Point mutations in a minibinder against an XRE family transcriptional regulator

The target is an XRE family transcriptional regulator from Bacillota, or possibly one domain of it.

Target sequence: MNKEKLRSIIVLNGENQNVLSLFMGITPQSFSGKINERNGAEFTQSEIKLIKDRYNLTAEEVDEIFFSHFVS

Starting binder sequence: SAAKRVVIFILKTLISMIEKGDDWEEYLDNAIVALGIKARENPEDAEFYNEVKKAFEKALKDYYGDDKAAEKFAKKLLKKVQQ

Predicted complex (target, then binder):
């Protein structure tokens, strides 16, 4: 995933990871593991939908953040 | 301008976080990333965004853990941007 873009979106909405994780119903530690992809951790479809709806993300933004193709 | 409004919003949020005792250092670090992206996406405003980004980088380095200095910096920059 594109973690820099997600970090930017959170900032531009005046929030931080702690606030977003609380809204999503996960711990800040769990959020940190997912955004940094530690041990293969990733956001679930339900979690991606929560982020999309909270920040009114477009389909293109969701694709860019969570389904990026930059590496291949 | 749209670019000034973005920076004003970030600065007001930063000041609020400092006053509340929130993790403003994390917010400022993420704001540096956001300004880099804004500069790349908006070539006509890139000089402005990069100037603010550099100021944030210096402030994060110089004022880490120093809430009073960080708040003074943010308020001074906010006034300058609003001119």
């Amino acid at each position: 995933m594109n973690k820099e873009k997600l970090r930017s979106i959170i900032v531009l909405n005046g929030e931080n990871q702690n606030v977003l994780s609380l809204f999503m119903g996960i711990t800040p530690q769990s959020f940190s593991g997912k955004i940094n992809e530690r041990n293969g951790a990733e956001f679930t479809q339900s979690e991606i939908k929560l982020i999309k709806d909270r920040y009114n993300l477009t389909a293109e933004e969701v694709d860019e953040i969570f389904f990026s193709h930059f590496v291949s | 301008s749209a670019a000034k409004r973005v920076v004003i919003f970030i600065l007001k949020t930063l000041i609020s976080m400092i006053e509340k005792g929130d993790d403003w250092e994390e917010y400022l670090d993420n704001a540096i990333v956001a300004l880099g992206i804004k500069a790349r996406e908006n070539p006509e405003d890139a000089e402005f965004y990069n100037e603010v980004k550099k100021a944030f980088e210096k402030a994060l380095k110089d004022y880490y853990g120093d809430d009073k200095a960080a708040e003074k910096f943010a308020k001074k920059l906010l006034k300058k941007v609003q001119q």

Nothing here is measured experimentally; all structures and binding effects are computational predictions.

The first candidate changes Asn30 to Asp in the binder's second helix, and interaction with the target is predicted to be strongly favoured. Asn30 hydrogen bonds to the target's Arg7 and rests against both Arg7 and Val11. Aspartate is nearly the same size but negatively charged. It gives up the Val11 contact, forms a salt bridge with Arg7 and hydrogen bonds to the target's Gln17. Elsewhere, binder Phe9 picks up target Leu12, and binder Tyr27 picks up target Glu15. The new charge pair is the likeliest source of the gain, and this design becomes the baseline.

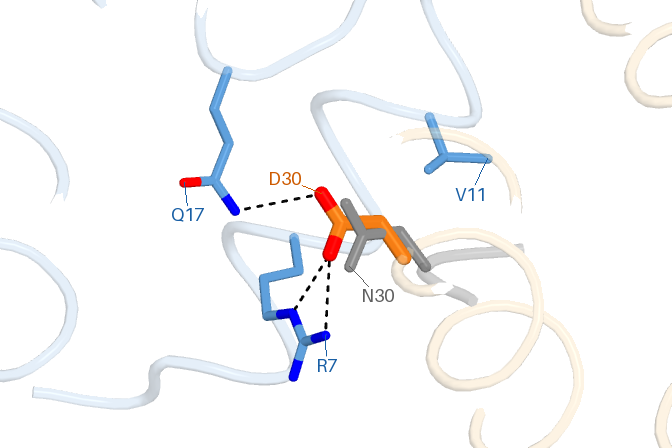
Binder Asn30 to Asp, with the old side chain in gray, the new one in orange, and target Arg7, Val11 and Gln17 in blue. These views use one predicted model apiece and draw its polar contacts as dashes; some don't hold up in repeat predictions, and the text doesn't count them.

According to the prediction, the Lys75 to Glu candidate binds the target about as well as the baseline. This position in the binder's fourth helix has no lasting contact with the target as either residue, which probably explains why even a charge reversal goes unnoticed. Lys75 stays.

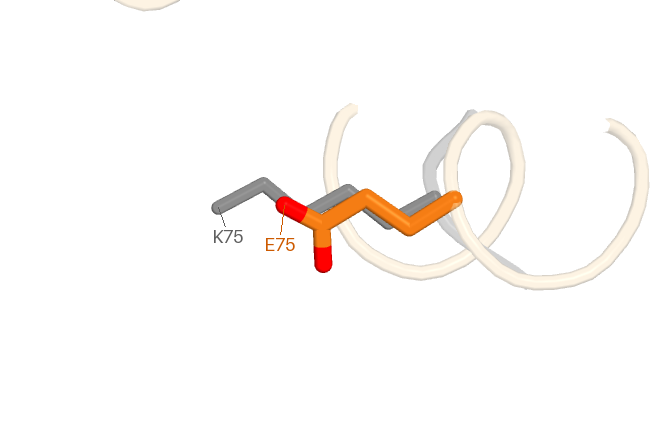
Binder Lys75 to Glu, with no target residue near enough to draw.

Next is the binder carrying Lys38 to Tyr in its second helix, which underperforms the baseline in predicted binding. Both side chains lie against the target's Leu12. Hydrogen bonds also appear from the backbone of binder Asp23 to target Asn16, and from binder Glu26 to the backbone of target Gln17. These contacts do not explain the decline, but they show that extra hydrogen bonds in a model need not mean a better design. Lys38 is kept.

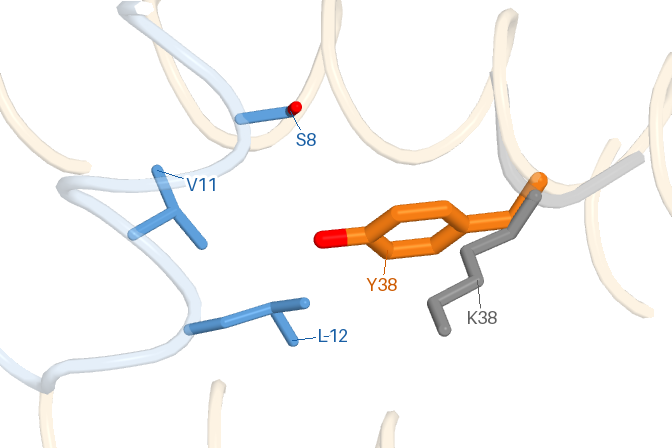
Binder Lys38 to Tyr, with target Ser8, Val11 and Leu12.

With Ile37 to Phe, also in the binder's second helix, the modelled interaction is strongly disfavoured. Isoleucine sits against the target's Glu4, whereas phenylalanine meets Lys5 instead, and binder Glu26 gains a contact with target Asn16. The large, flat ring may fit poorly in a spot that suits a compact branched side chain. The mutation is dropped.

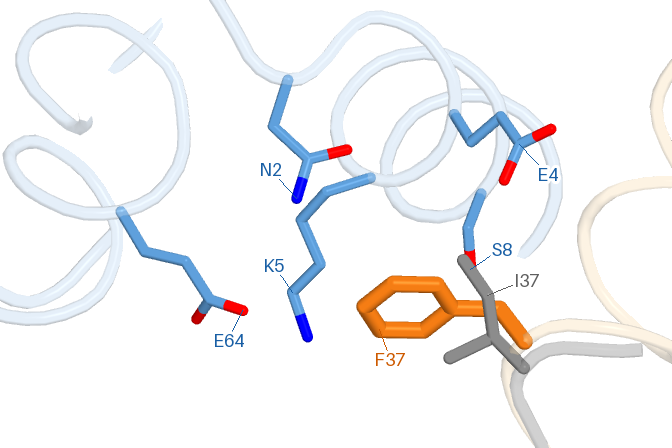
Binder Ile37 to Phe, with target Asn2, Glu4, Lys5, Ser8 and Glu64.

The Ala31 to Ile candidate is predicted to bind far worse than the baseline. Alanine, in the binder's second helix, only grazes the target's Val11, and isoleucine makes fuller contact with it. Binder Asp30 and Ala34 also gain contacts, with target Val11 and Leu12 respectively. The binder's first helix loses out, however: Phe9 parts from target Leu12, Ile10 from target Val11, and Met17 from target Glu15. The added bulk seems to improve local packing at the cost of unseating the neighbouring helix, so Ala31 stays.

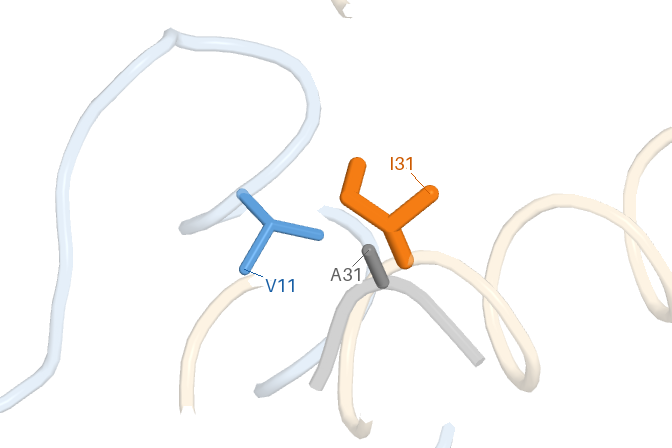
Binder Ala31 to Ile, with target Val11.

Now the binder carries Glu26 to Arg in its second helix, and it falls far short of the baseline in computed binding. Glutamate rests against the target's Gln17, while the arginine variant cannot be placed reliably on the target. One possibility is that a long, positive side chain is unwelcome so near the target's Arg7. The baseline is unchanged.

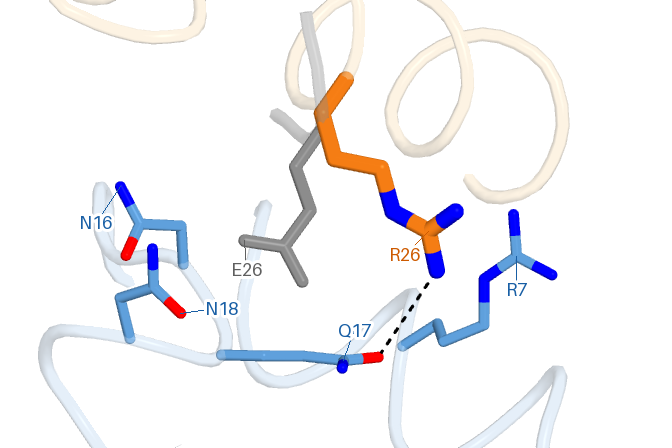
Binder Glu26 to Arg, with target Arg7, Asn16, Gln17 and Asn18.

With Glu26 to Gly at the same position, interaction with the target is predicted to be favoured. The contact with target Gln17 disappears and glycine makes no persistent contact of its own, but Asp22, in a nearby binder loop, gains a hydrogen bond to target Asn16. Glycine usually costs a helix some stability, yet removing the side chain here may let the loop settle closer to the target. A shortage of room would also fit the arginine result. The baseline now carries both Gly26 and Asp30.

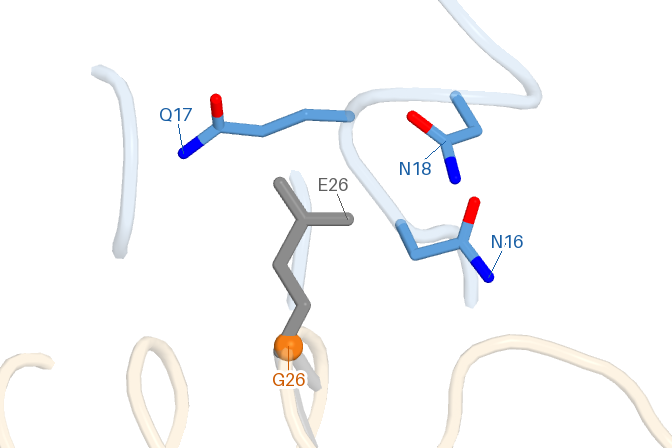
Binder Glu26 to Gly, with target Asn16, Gln17 and Asn18.

According to the prediction, the Asp30 to Val candidate binds far worse than this new baseline. Valine can supply neither the salt bridge to target Arg7 nor the hydrogen bond to target Gln17, and no dependable bound structure emerges. Losing those polar interactions is the likely cause, and Asp30 is retained.

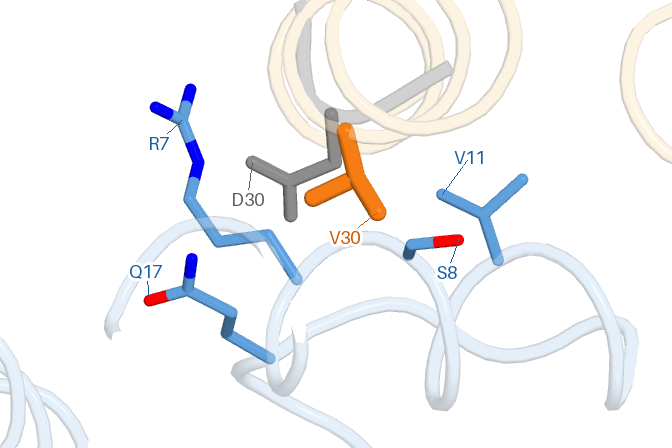
Binder Asp30 to Val, laid onto the baseline's pose, with target Arg7, Ser8, Val11 and Gln17.

The binder carrying Asp30 to Leu underperforms the baseline by a wide margin in predicted binding, and its placement on the target is uncertain. Leucine suits a helix better than valine does, so poor helix formation is unlikely to be the shared problem. The simpler reading is that target Arg7 and Gln17 need a polar partner, preferably an acidic one. Asp30 stays.

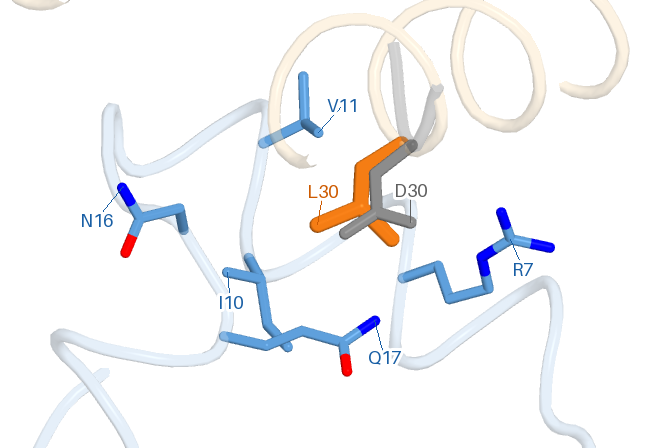
Binder Asp30 to Leu, laid onto the baseline's pose, with target Arg7, Ile10, Val11, Asn16 and Gln17.

With Asp29 to Glu in the binder's second helix, the computed interaction is essentially unaffected. Aspartate forms a salt bridge with the target's Arg7, while the longer glutamate only brushes it. This bridge appears less important than the one from binder Asp30, although the retained negative charge may still help at a distance. The mutation is not carried forward.

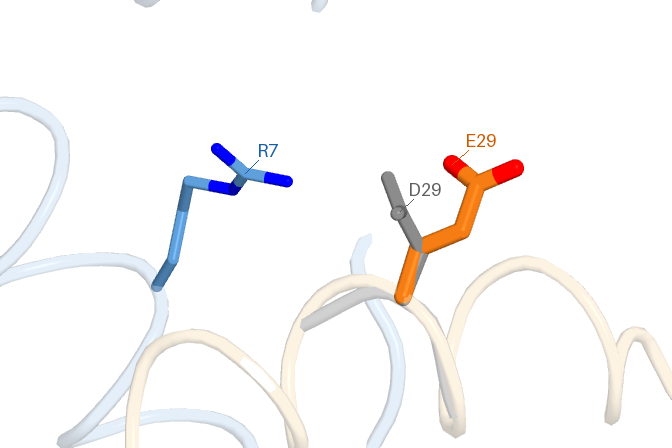
Binder Asp29 to Glu, with target Arg7.

The Ile37 to Gln candidate is predicted to bind much worse than the baseline. Isoleucine leans on the target's Glu4, and with glutamine the model finds no convincing arrangement of the complex. A polar side chain might look suitable beside a glutamate, but charged residues also have carbon stretches to pack against. Taken with the phenylalanine result, this suggests that both the shape and the nonpolar character of Ile37 matter, and it is kept.

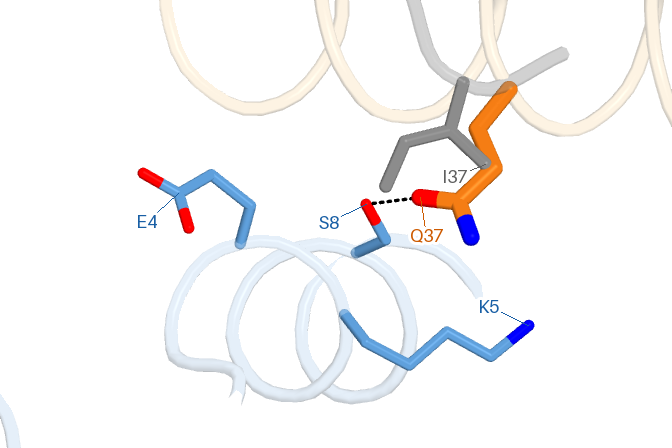
Binder Ile37 to Gln, with target Glu4, Lys5 and Ser8.

Next comes the binder carrying Tyr27 to Phe in its second helix, which roughly matches the baseline in predicted binding. Tyrosine lies across target Val11, Gly14 and Glu15 and hydrogen bonds to the Val11 backbone. Phenylalanine, lacking the hydroxyl, loses that bond and the Gly14 contact but still covers Val11 and Glu15. The ring therefore seems to do most of the work. The baseline keeps Tyr27.

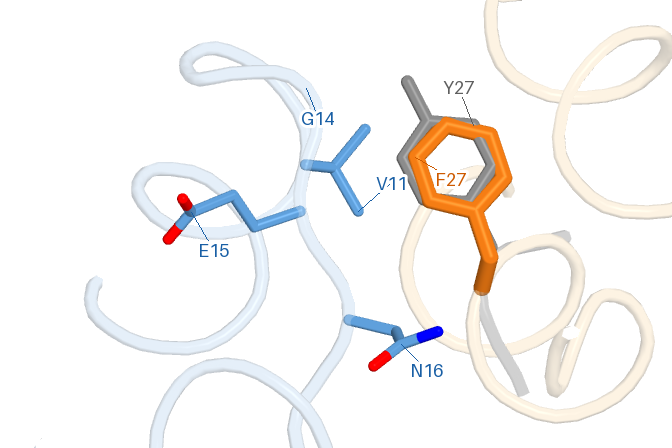
Binder Tyr27 to Phe, with target Val11, Gly14, Glu15 and Asn16.

With Ile10 to Pro in the binder's first helix, interaction is expected to be strongly disfavoured. Isoleucine makes a hydrophobic contact with the target's Val11, and the proline variant has no trustworthy bound position. Proline lacks the backbone hydrogen that a helix needs for its internal hydrogen bonding, so the damage could come from a distorted helix as well as from lost packing. Ile10 remains.

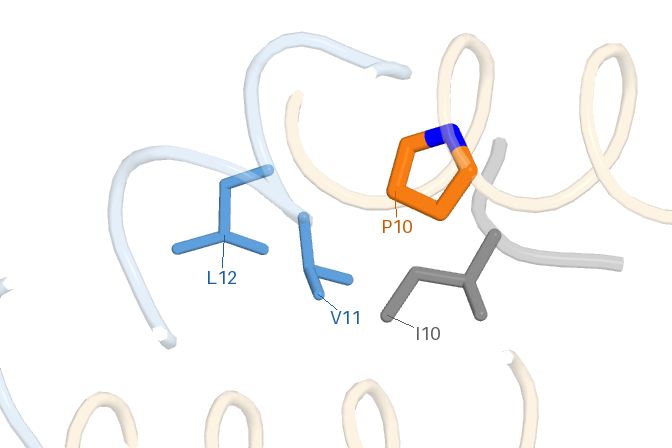
Binder Ile10 to Pro, with target Val11 and Leu12.

According to the prediction, the Ala34 to Lys candidate binds far worse than the baseline. Alanine, in the binder's second helix, tucks against target Ser8 and Val11, while lysine leaves the complex poorly defined. Where a methyl group already reaches the target, there is probably little space for a long, charged side chain. The mutation is discarded.

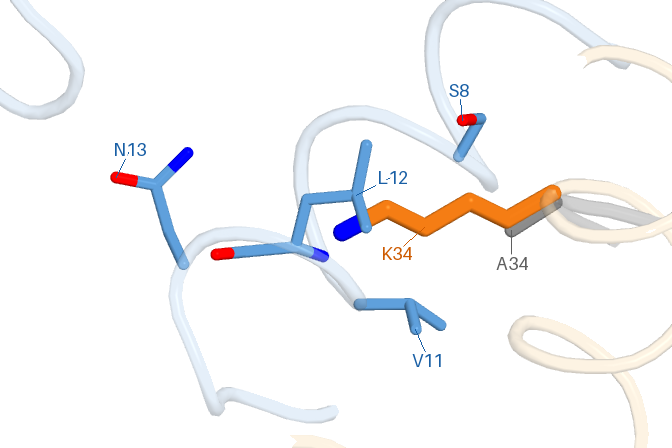
Binder Ala34 to Lys, laid onto the baseline's pose, with target Ser8, Val11, Leu12 and Asn13.

The binder carrying Val6 to Ile in its first helix is about level with the baseline in modelled binding. Either residue only skims the target's Leu12, so the extra carbon apparently adds no useful packing at this edge of the interface. Val6 stays.

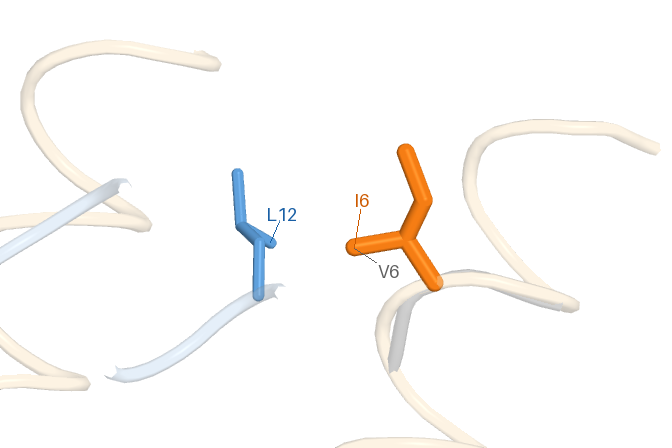
Binder Val6 to Ile, with target Leu12.

With Asp22 to Ser in the binder's loop, the predicted interaction is little changed. The hydrogen bond to target Asn16 gives way to a glancing contact. That bond arrived with binder Gly26, so its apparent dispensability suggests that it is not the main reason glycine helps. Asp22 is left in place.

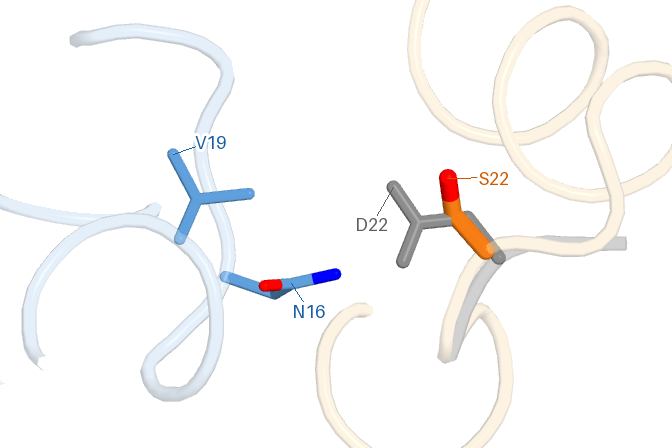
Binder Asp22 to Ser, with target Asn16 and Val19.

The Ala31 to Ser candidate is predicted to bind about the same as the baseline. In the current baseline, alanine sits against the target's Val11, and serine touches it only lightly. Set beside the isoleucine result, this suggests that staying small matters more here than making close contact. Ala31 is retained.

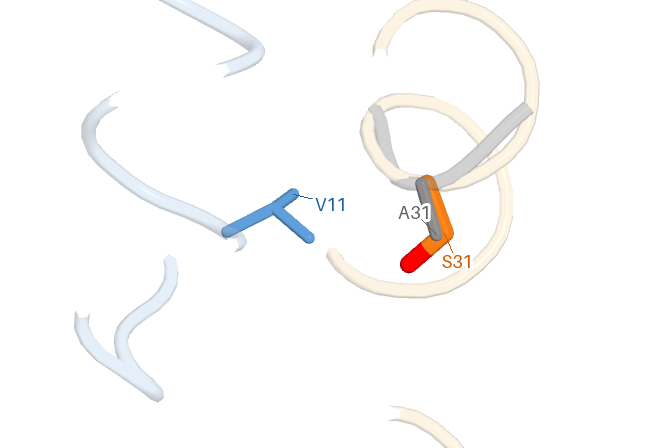
Binder Ala31 to Ser, with target Val11.

Now the binder carries Ala31 to Glu, and it greatly underperforms the baseline in computed binding. A larger, charged side chain replaces the methyl group facing target Val11, and the resulting complex is too uncertain to read contacts from. Burying a charge may add to the penalty, but size is the explanation that fits isoleucine, serine and glutamate together. The baseline keeps alanine.

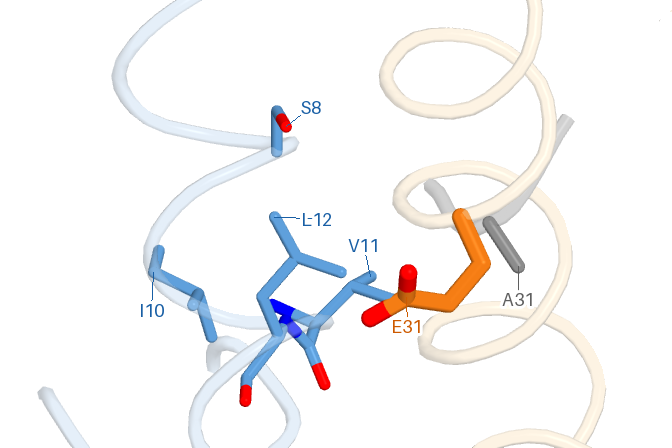
Binder Ala31 to Glu, laid onto the baseline's pose, with target Ser8, Ile10, Val11 and Leu12.

With Glu41 to Met in the binder's second helix, interaction with the target is predicted to be strongly disfavoured. Glutamate forms a salt bridge with the target's Lys5. Methionine has similar reach but no charge, and the variant settles into no clear binding mode. The charge pair plausibly anchors this end of the helix, so Glu41 stays.

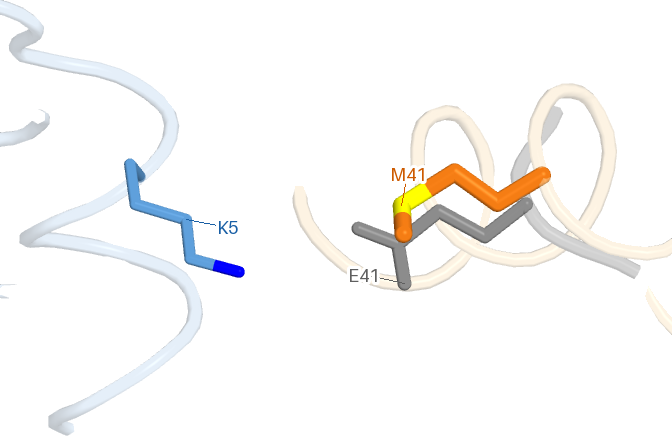
Binder Glu41 to Met, laid onto the baseline's pose, with target Lys5.

The best design overall combines Asn30 to Asp with Glu26 to Gly. It is predicted to bind far better than the starting binder, and its interface is modelled with confidence.

Final binder sequence: SAAKRVVIFILKTLISMIEKGDDWEGYLDDAIVALGIKARENPEDAEFYNEVKKAFEKALKDYYGDDKAAEKFAKKLLKKVQQ

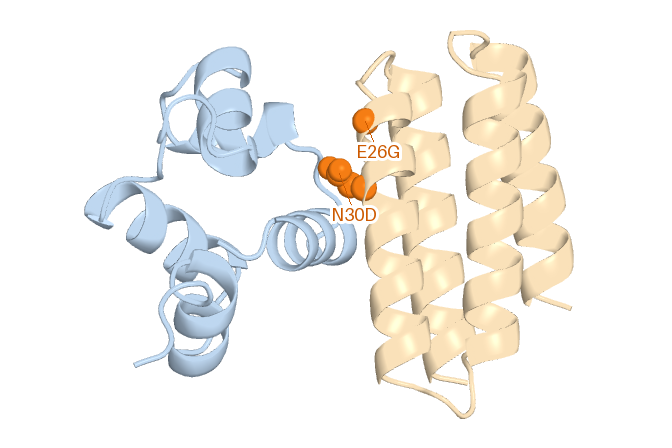
The whole final complex, with the target in pale blue, the binder in pale orange, and the mutated binder positions 26 and 30 as orange spheres.

The predictions favour a binder that packs two helices around the target's Val11, Leu12 and the loop from Gly14 to Asn16. The binder's first helix contributes Phe9, Ile10, Thr13 and Met17, although only Ile10 among these is tested by mutation. On the second helix, the preference is for an aromatic ring at 27, a small residue such as alanine or serine at 31, alanine at 34, isoleucine at 37 against target Glu4, and lysine over tyrosine at 38. At binder position 26, glycine does better than either long side chain.

Around that packing, the predictions favour acidic residues facing the target's positive charges, above all binder Asp30 with target Arg7 and Gln17, and binder Glu41 with target Lys5. Binder position 29 accepts either acid, and binder Arg40 pairs with target Glu4 in the final model, though its contribution is untested. The changes to avoid in the binder are hydrophobic replacements at 30 or 41, bulky or charged side chains at 31 and 34, phenylalanine or glutamine at 37, arginine at 26, and proline at 10.